# Editing a minibinder against a LysR family regulator

The target is a LysR family transcriptional regulator from Hyphomicrobiales.

Target sequence: MIETGKQLSRTIEIDDARAISFMGPELRVYSTPSILSDIEFACRDLLLTMLDEGMDSVGSHVALEHVGAAKLGQRAGVVVAVTEANKRRITFSASVTCGGRAIANASHVRTIVSVADLKARIGQL

Starting binder: SSAKEQFLQAIEDFMKEDPMVTFSKDLALAWFNEYVKNGGDPKELIERLKAYFEEMRKFMKNS

Predicted structure:
């Protein structure tokens, strides 16, 4: 069901919401939280290509090394891959680049869940 | 210690508290040098960095 080595690639435009503001207008660069979010969504979407209807996943762990800057208006390449699958626990690697430069790398863990079961548990709150 | 050293120390302190996210030294230096080159006050940068890290911790806790 889940294939180790399966990959997903996408291009992300670094828009206003993704760029940090705290260093002023001349240093609007791809923020760490946005990098994490984009990696998470890419990993989720990769899993969705391999999951049956009614199944999804939730994130439980991330480790990120932020190594480079990409500016507002530039486009980042995000590549994620399944590196390990152990029952419902799926581990990913992620690589983020911009113009051939490394921006970030990460590992991420997601747990496969039934959407119906998840909704039932949330409804009991 | 210099403002640059204090900036790098603030990043090191964050990584000790939140080891799931690391920043390369080269990235940190590039941030500092460009900010100062653009006329920014290094002491203000350190304060802004700490506030940014606080927001990042909240994001990671809620994710």
């Amino acid at each position: 069901m889940i294939e180790t080595g399966k990959q997903l690639s996408r291009t992300i435009e670094i828009d206003d919401a993704r760029a940090i503001s705290f260093m002023g207008p001349e240093l609007r660069v791809y923020s760490t939280p946005s990098i994490l979010s984009d990696i998470e969504f890419a990993c989720r979407d990769l899993l969705l290509t391999m999951l049956d209807e009614g199944m999804d996943s939730v994130g439980s762990h991330v480790a990120l090394e932020h190594v480079g800057a990409a500016k507002l208006g530039q486009r980042a390449g995000v590549v994620v891959a399944v590196t390990e699958a152990n029952k419902r626990r799926i581990t990913f690697s992620a690589s983020v680049t911009c113009g051939g430069r490394a921006i970030a790398n990460a590992s991420h863990v997601r747990t496969i869940v039934s959407v119906a079961d998840l909704k039932a548990r949330i409804g009991q709150l | 210690s210099s403002a640059k050293e204090q900036f790098l120390q603030a990043i090191e302190d964050f990584m000790k508290e939140d080891p799931m996210v690391t920043f390369s030294k080269d990235l940190a230096l590039a941030w500092f040098n460009e900010y100062v080159k653009n006329g920014g006050d290094p002491k203000e940068l350190i304060e802004r960095l700490k506030a940014y890290f606080e927001e990042m911790r909240k994001f990671m806790k809620n994710s």

All structures and binding outcomes here are computed predictions, with no measurements behind them.

## Trial 1

The edit p.Trp31Lys replaces a binder tryptophan resting against target Met23. The predicted outcome is a large loss of affinity. Lysine still reaches Met23, but binder Ser24 and Leu27 lose contacts around target His66 and Val67, suggesting that the ring supports neighbouring packing.

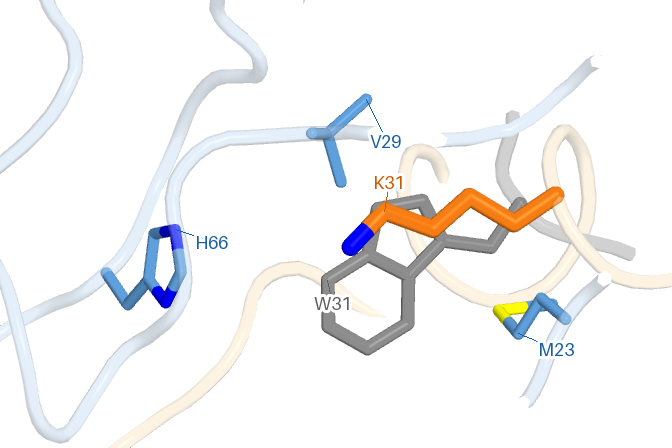
Close-up of p.Trp31Lys near target Met23, Val29 and His66, with the old side chain gray, the new orange and target residues blue. Only one of the repeated predictions is pictured each time, with dashes for its possible hydrogen bonds; only those that persist from model to model count as bonds in the text.

## Trial 2

In p.Thr22Tyr, the original threonine makes backbone hydrogen bonds with target Leu64 and His66, pairing the two strands. Modelled affinity is far lower than the baseline's. No reliable pose emerges; perhaps a rigid aromatic ring fits poorly beside this pairing.

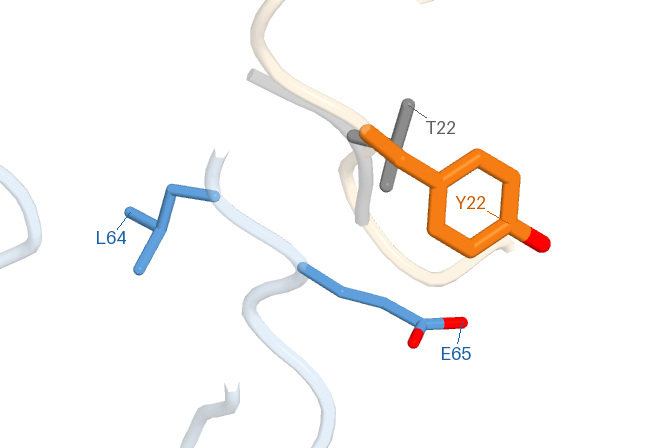
The p.Thr22Tyr site with target Leu64 and Glu65.

## Trial 3

The edit p.Met20Gly removes the side chain from a loop residue whose backbone hydrogen-bonds to target Leu64. This binder is predicted to outbind the baseline, and replaces it. The bond survives, and binder Val21 now meets target Thr32. Glycine's flexibility may let the adjoining strand settle closer.

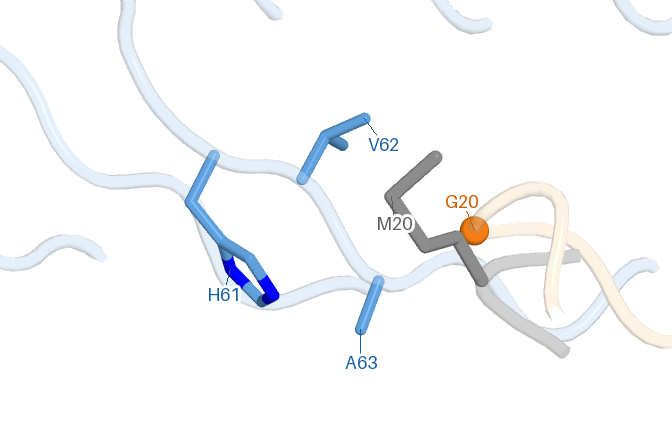
The p.Met20Gly site beside target His61, Val62 and Ala63.

## Trial 4

In p.Ile11Leu/p.Gly20Tyr/p.Leu27Phe, binder Ile11 has no lasting target contact, Gly20 bonds to target Leu64, and Leu27 lies across target His66 through Ala69. The edits are expected to leave binding much weaker. Tyr20 adds target His61 and Phe27 keeps leucine's partners, but contacts with target Thr32, Glu26 and Phe22 are lost elsewhere, against a new one from binder Trp31 to Phe22. The rings may shift the binder, though no edit is isolated.

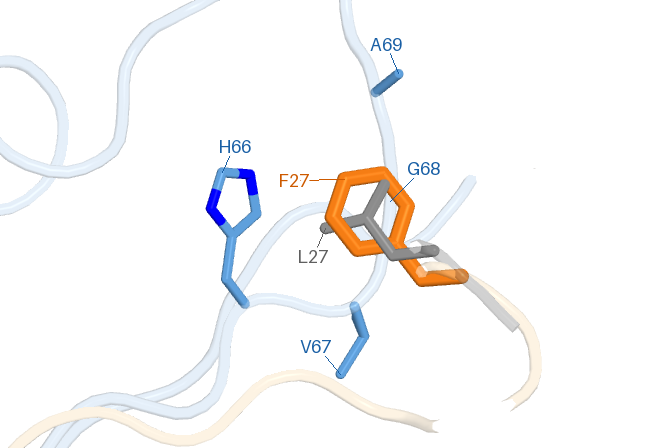
Close-up of p.Leu27Phe against target His66 through Ala69.

## Trial 5

The edit p.Met56Phe changes a third-helix residue touching target Thr32 and Pro33. The prediction is a worse binder. Phenylalanine also reaches target Leu36, and binder Trp31 gains contacts, but binder Met60 loses Leu36 and Val21 loses Thr32. In these surroundings, the ring seems to displace its neighbours.

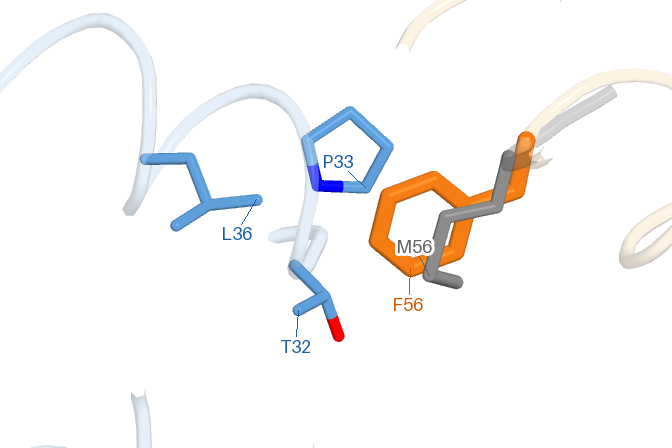
The p.Met56Phe site with target Thr32, Pro33 and Leu36.

## Trial 6

With p.Ser24Glu, the original serine touches target Val67 and shares a backbone hydrogen bond with His66. Predicted affinity falls sharply. Both contacts persist and binder Trp31 gains His66, so contacts leave the loss unexplained. A larger side chain may be awkward in this loop, especially a charged one beside valine.

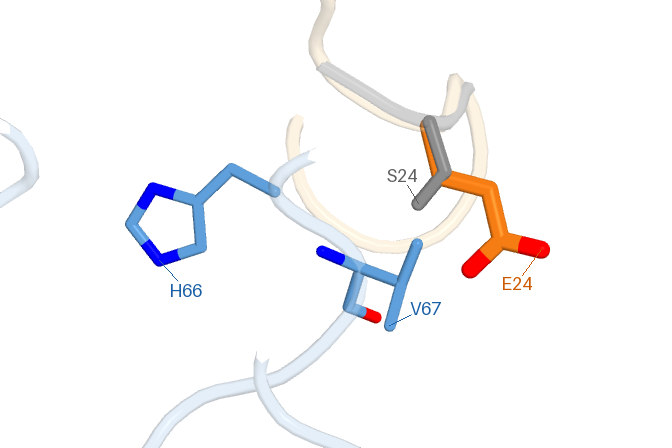
Close-up of p.Ser24Glu by target His66 and Val67.

## Trial 7

The edit p.Tyr35Phe removes the hydroxyl from a second-helix ring lying against target Met23 and Leu27. Computed affinity is similar to that of the baseline, which stays. Both contacts remain, suggesting that these hydrophobic partners mainly need the ring.

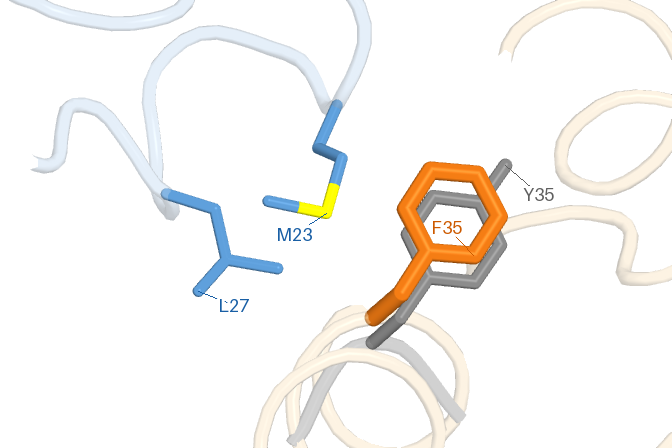
The p.Tyr35Phe site with target Met23 and Leu27.

## Trial 8

In p.Thr22His/p.Ser24Leu/p.Leu45Trp/p.Tyr52His, the first two positions pair with the target's strand. Binder Leu45 touches target Phe22 and Met23, while Tyr52 touches target Ile20, Phe22 and Pro33 and hydrogen-bonds to the Thr32 backbone. The variant is predicted to fall far short of the baseline. It has no dependable pose, possibly because strand pairing and helix packing are disturbed together.

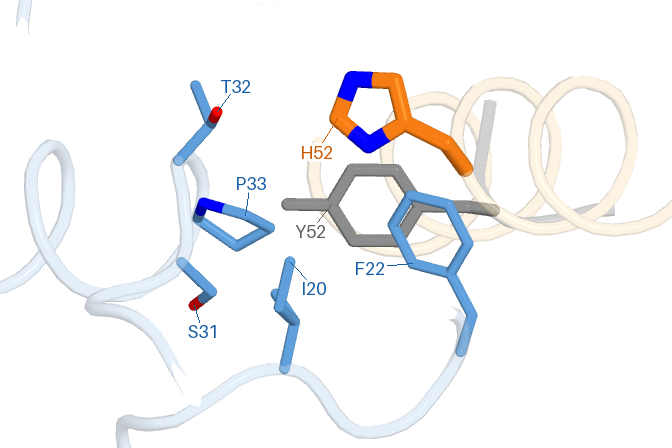
The p.Tyr52His site near target Ile20, Phe22, Thr32 and Pro33, with the variant laid onto the earlier pose.

## Trial 9

Next, p.Phe23Tyr/p.Leu27Arg/p.Arg48Asn changes binder Phe23, against target Thr32 and His66; Leu27, over target His66 through Ala69; and Arg48, which touches target Phe22 and hydrogen-bonds to its backbone. Binding is expected to be much looser, and the placement is uncertain. Polar groups may suit the first two sites poorly, and asparagine may lack arginine's reach.

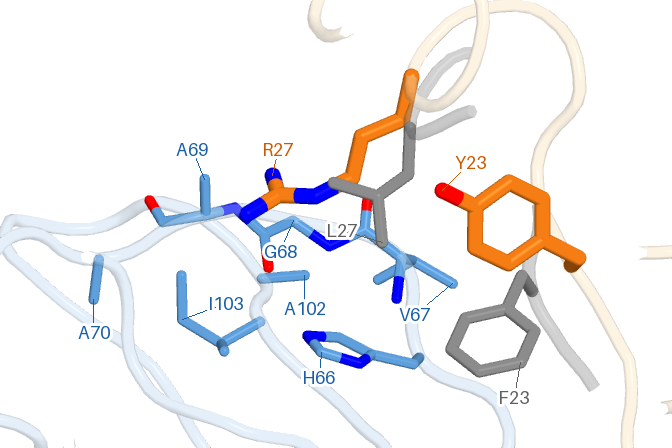
The p.Leu27Arg/p.Phe23Tyr sites near target His66 through Ala69, overlaid on the earlier pose.

## Trial 10

In p.Val21His/p.Phe23Gln/p.Leu45Phe/p.Leu49Met, the original strand residues both touch target Thr32, with Phe23 also meeting His66, and both leucines contact target Phe22. The prediction is a far worse binder, with no trustworthy pose. Making the strand's packing face polar is a plausible cause, but the helix edits could contribute.

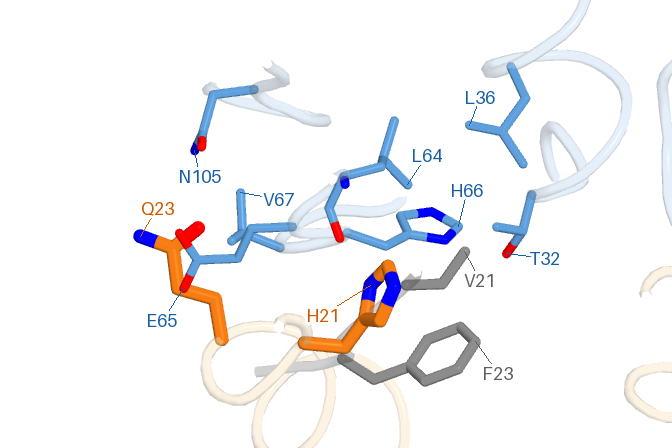
The p.Val21His/p.Phe23Gln sites near target Thr32, Leu36 and His66, overlaid on the earlier pose.

## Trial 11

The set p.Lys4Leu/p.Tyr35Phe/p.Tyr52Trp/p.Met56Phe combines binder Lys4, which has no persistent target contact, with three packing positions. Tyr35 meets target Met23 and Leu27, Tyr52 spans target Ile20, Phe22, Thr32 and Pro33, and Met56 meets the last two. Predicted affinity is essentially unchanged, so the baseline stays. Trp52 keeps the packing without the hydrogen bond, and Phe56 adds target Leu36, while binder Val21, Leu45 and Met60 each lose a contact. Gains and losses may cancel.

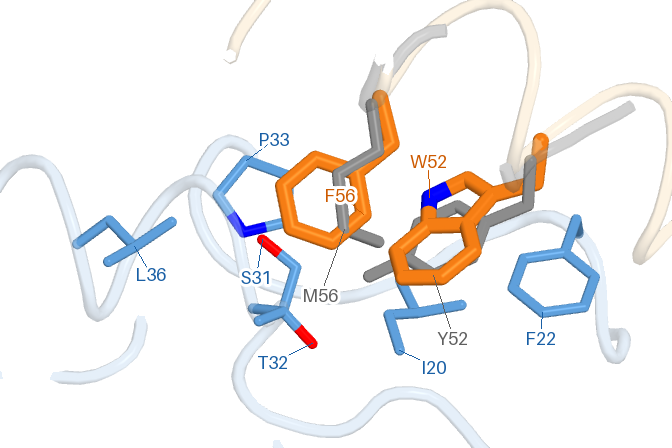
Close-up of p.Tyr52Trp/p.Met56Phe with target Ile20, Phe22, Thr32, Pro33 and Leu36.

## Trial 12

In p.Phe23Met/p.Leu27Ala/p.Glu34Val/p.Leu49Tyr, binder Phe23 and Leu27 flank target His66, Glu34 touches target Leu27, and Leu49 touches target Phe22. Modelled affinity is far below the baseline's. The binder cannot be placed reliably. Losing a ring and most of a leucine around His66 could leave a gap, although the four effects are inseparable.

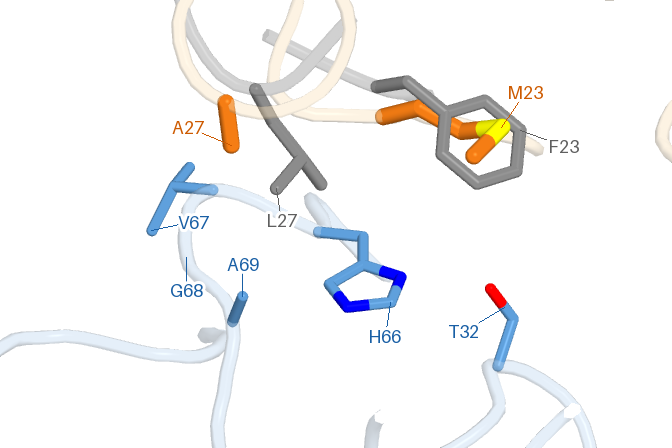
The p.Leu27Ala/p.Phe23Met sites near target Thr32 and His66 through Ala69, overlaid on the earlier pose.

## Trial 13

The edits p.Val21Asp/p.Thr22Val/p.Met60Val alter binder residues that respectively touch target Thr32, pair with Leu64 and His66, and touch Leu36. This binder is predicted to underperform the baseline badly, and no convincing pose appears. Aspartate is one suspect, since it forms strands poorly and brings charge to a packing site.

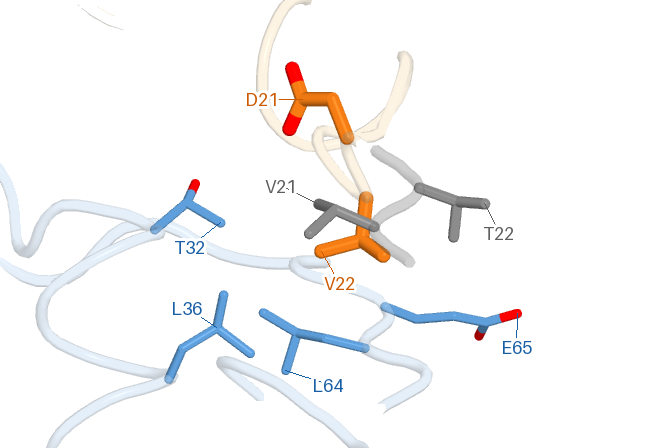
The p.Thr22Val/p.Val21Asp sites with target Thr32, Leu36, Leu64 and Glu65.

## Trial 14

The set p.Tyr35Phe/p.Tyr52Trp/p.Met56Phe revisits the binder residues covering target Ile20, Phe22, Met23, Leu27, Thr32 and Pro33, this time keeping Lys4. It is expected to bind more tightly and becomes the baseline. Contacts change as in trial 11, and binder Trp31 also reaches target Ile20. Since Phe56 alone was unfavourable and Phe35 neutral, the rings at 52 and 56 may fit best together. The comparison with trial 11 suggests that Lys4 helps indirectly, perhaps by suiting an exposed helix surface better than leucine.

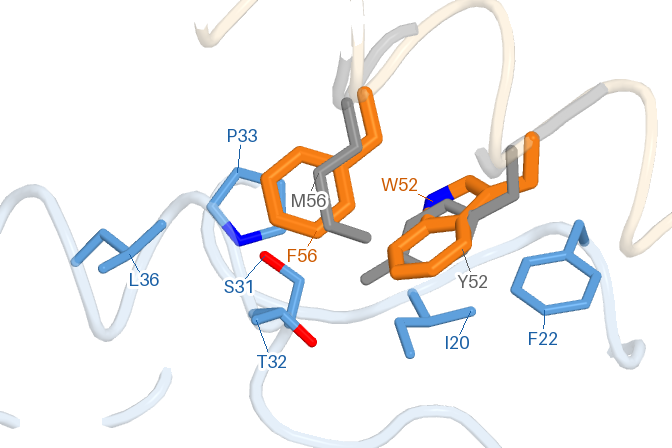
Close-up of p.Tyr52Trp/p.Met56Phe beside target Ile20, Phe22, Thr32, Pro33 and Leu36.

## Trial 15

In p.Leu45Lys/p.Leu49Arg/p.Phe56Tyr/p.Phe59Tyr, the binder's leucines touch target Met23 and Phe22 respectively, and both phenylalanines cover target Pro33 and Leu36. The prediction is a much worse binder, in a different pose. Lys45 and Arg49 form salt bridges with target Asp52 and Glu53, Tyr56 meets target Asp45, and Tyr59 has no lasting partner. The more polar helix apparently abandons the hydrophobic patch, and salt bridges do not compensate.

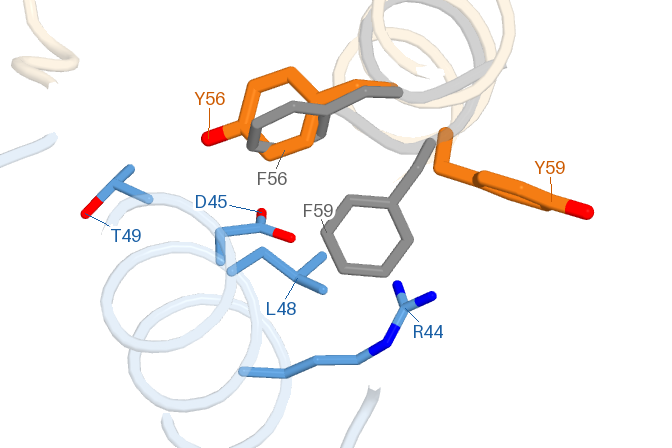
The p.Phe56Tyr/p.Phe59Tyr sites near target Arg44, Asp45, Leu48 and Thr49, with the old binder laid onto the new pose.

## Trial 16

In p.Val21Ile/p.Thr22Lys/p.Glu47Pro/p.Met60Leu, binder Val21 only grazes target Thr32, Leu36 and Leu64, Thr22 pairs with the target's strand, and Glu47 and Met60 lack stable target contacts. The predicted outcome is a gain of affinity, and all the edits are kept. Ile21 settles against Leu36, which Leu60 brushes, and binder Leu45 regains target Phe22. Lys22 preserves the pairing and lies along target Glu65, where its flexibility and opposite charge may help. Pro47 has no steady target contact, and no single edit can be credited.

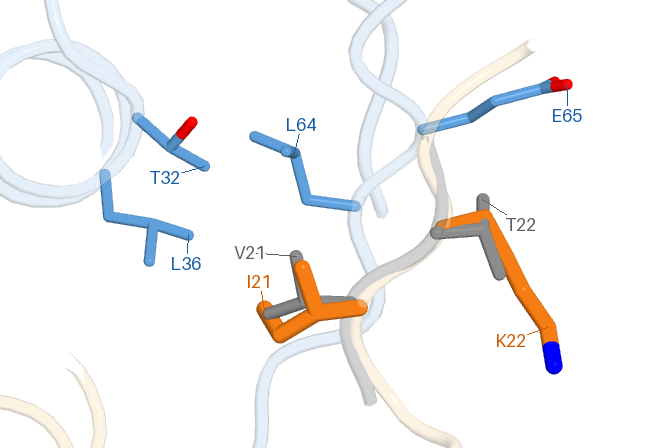
Close-up of p.Thr22Lys/p.Val21Ile with target Thr32, Leu36, Leu64 and Glu65.

## What this target wants from a binder

The best design combines the edits of trials 3, 14 and 16. It has a confidently modelled interface and is predicted to bind far better than the starting binder.

Final binder: SSAKEQFLQAIEDFMKEDPGIKFSKDLALAWFNEFVKNGGDPKELIPRLKAWFEEFRKFLKNS

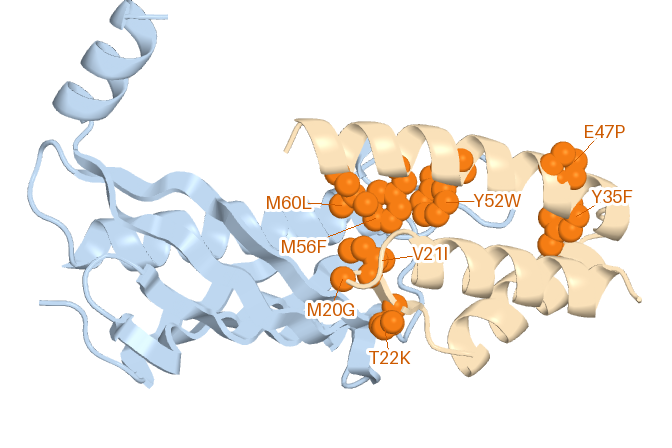
The final complex, target pale blue and binder pale orange, with side chains that differ from the start as orange spheres.

The predictions favor backbone pairing of binder positions 20, 22 and 24 with target Leu64 and His66. Glycine suits 20 and serine suits 24, while lysine at 22 sits well beside target Glu65. Hydrophobic side chains accompany this pairing: binder Ile21 against target Leu36, Phe23 against Thr32 and His66, and Leu27 over His66 through Ala69.

They also favor hydrophobic cover for target Ile20, Phe22 and Met23, supplied by binder Trp31, an aromatic ring at 35, Leu45 and Leu49, with Arg48 bonding to the Phe22 backbone. Binder Trp52, Phe56 and Phe59 extend that cover across target Pro33 and Leu36, though Phe56 helps only alongside other edits.

The clearest choices to avoid are tyrosine at binder position 22, glutamate at 24 and lysine at 31. Polar or charged replacements at 21, 23, 27, 45 and 49 also fare poorly, although that evidence comes only from combined edits.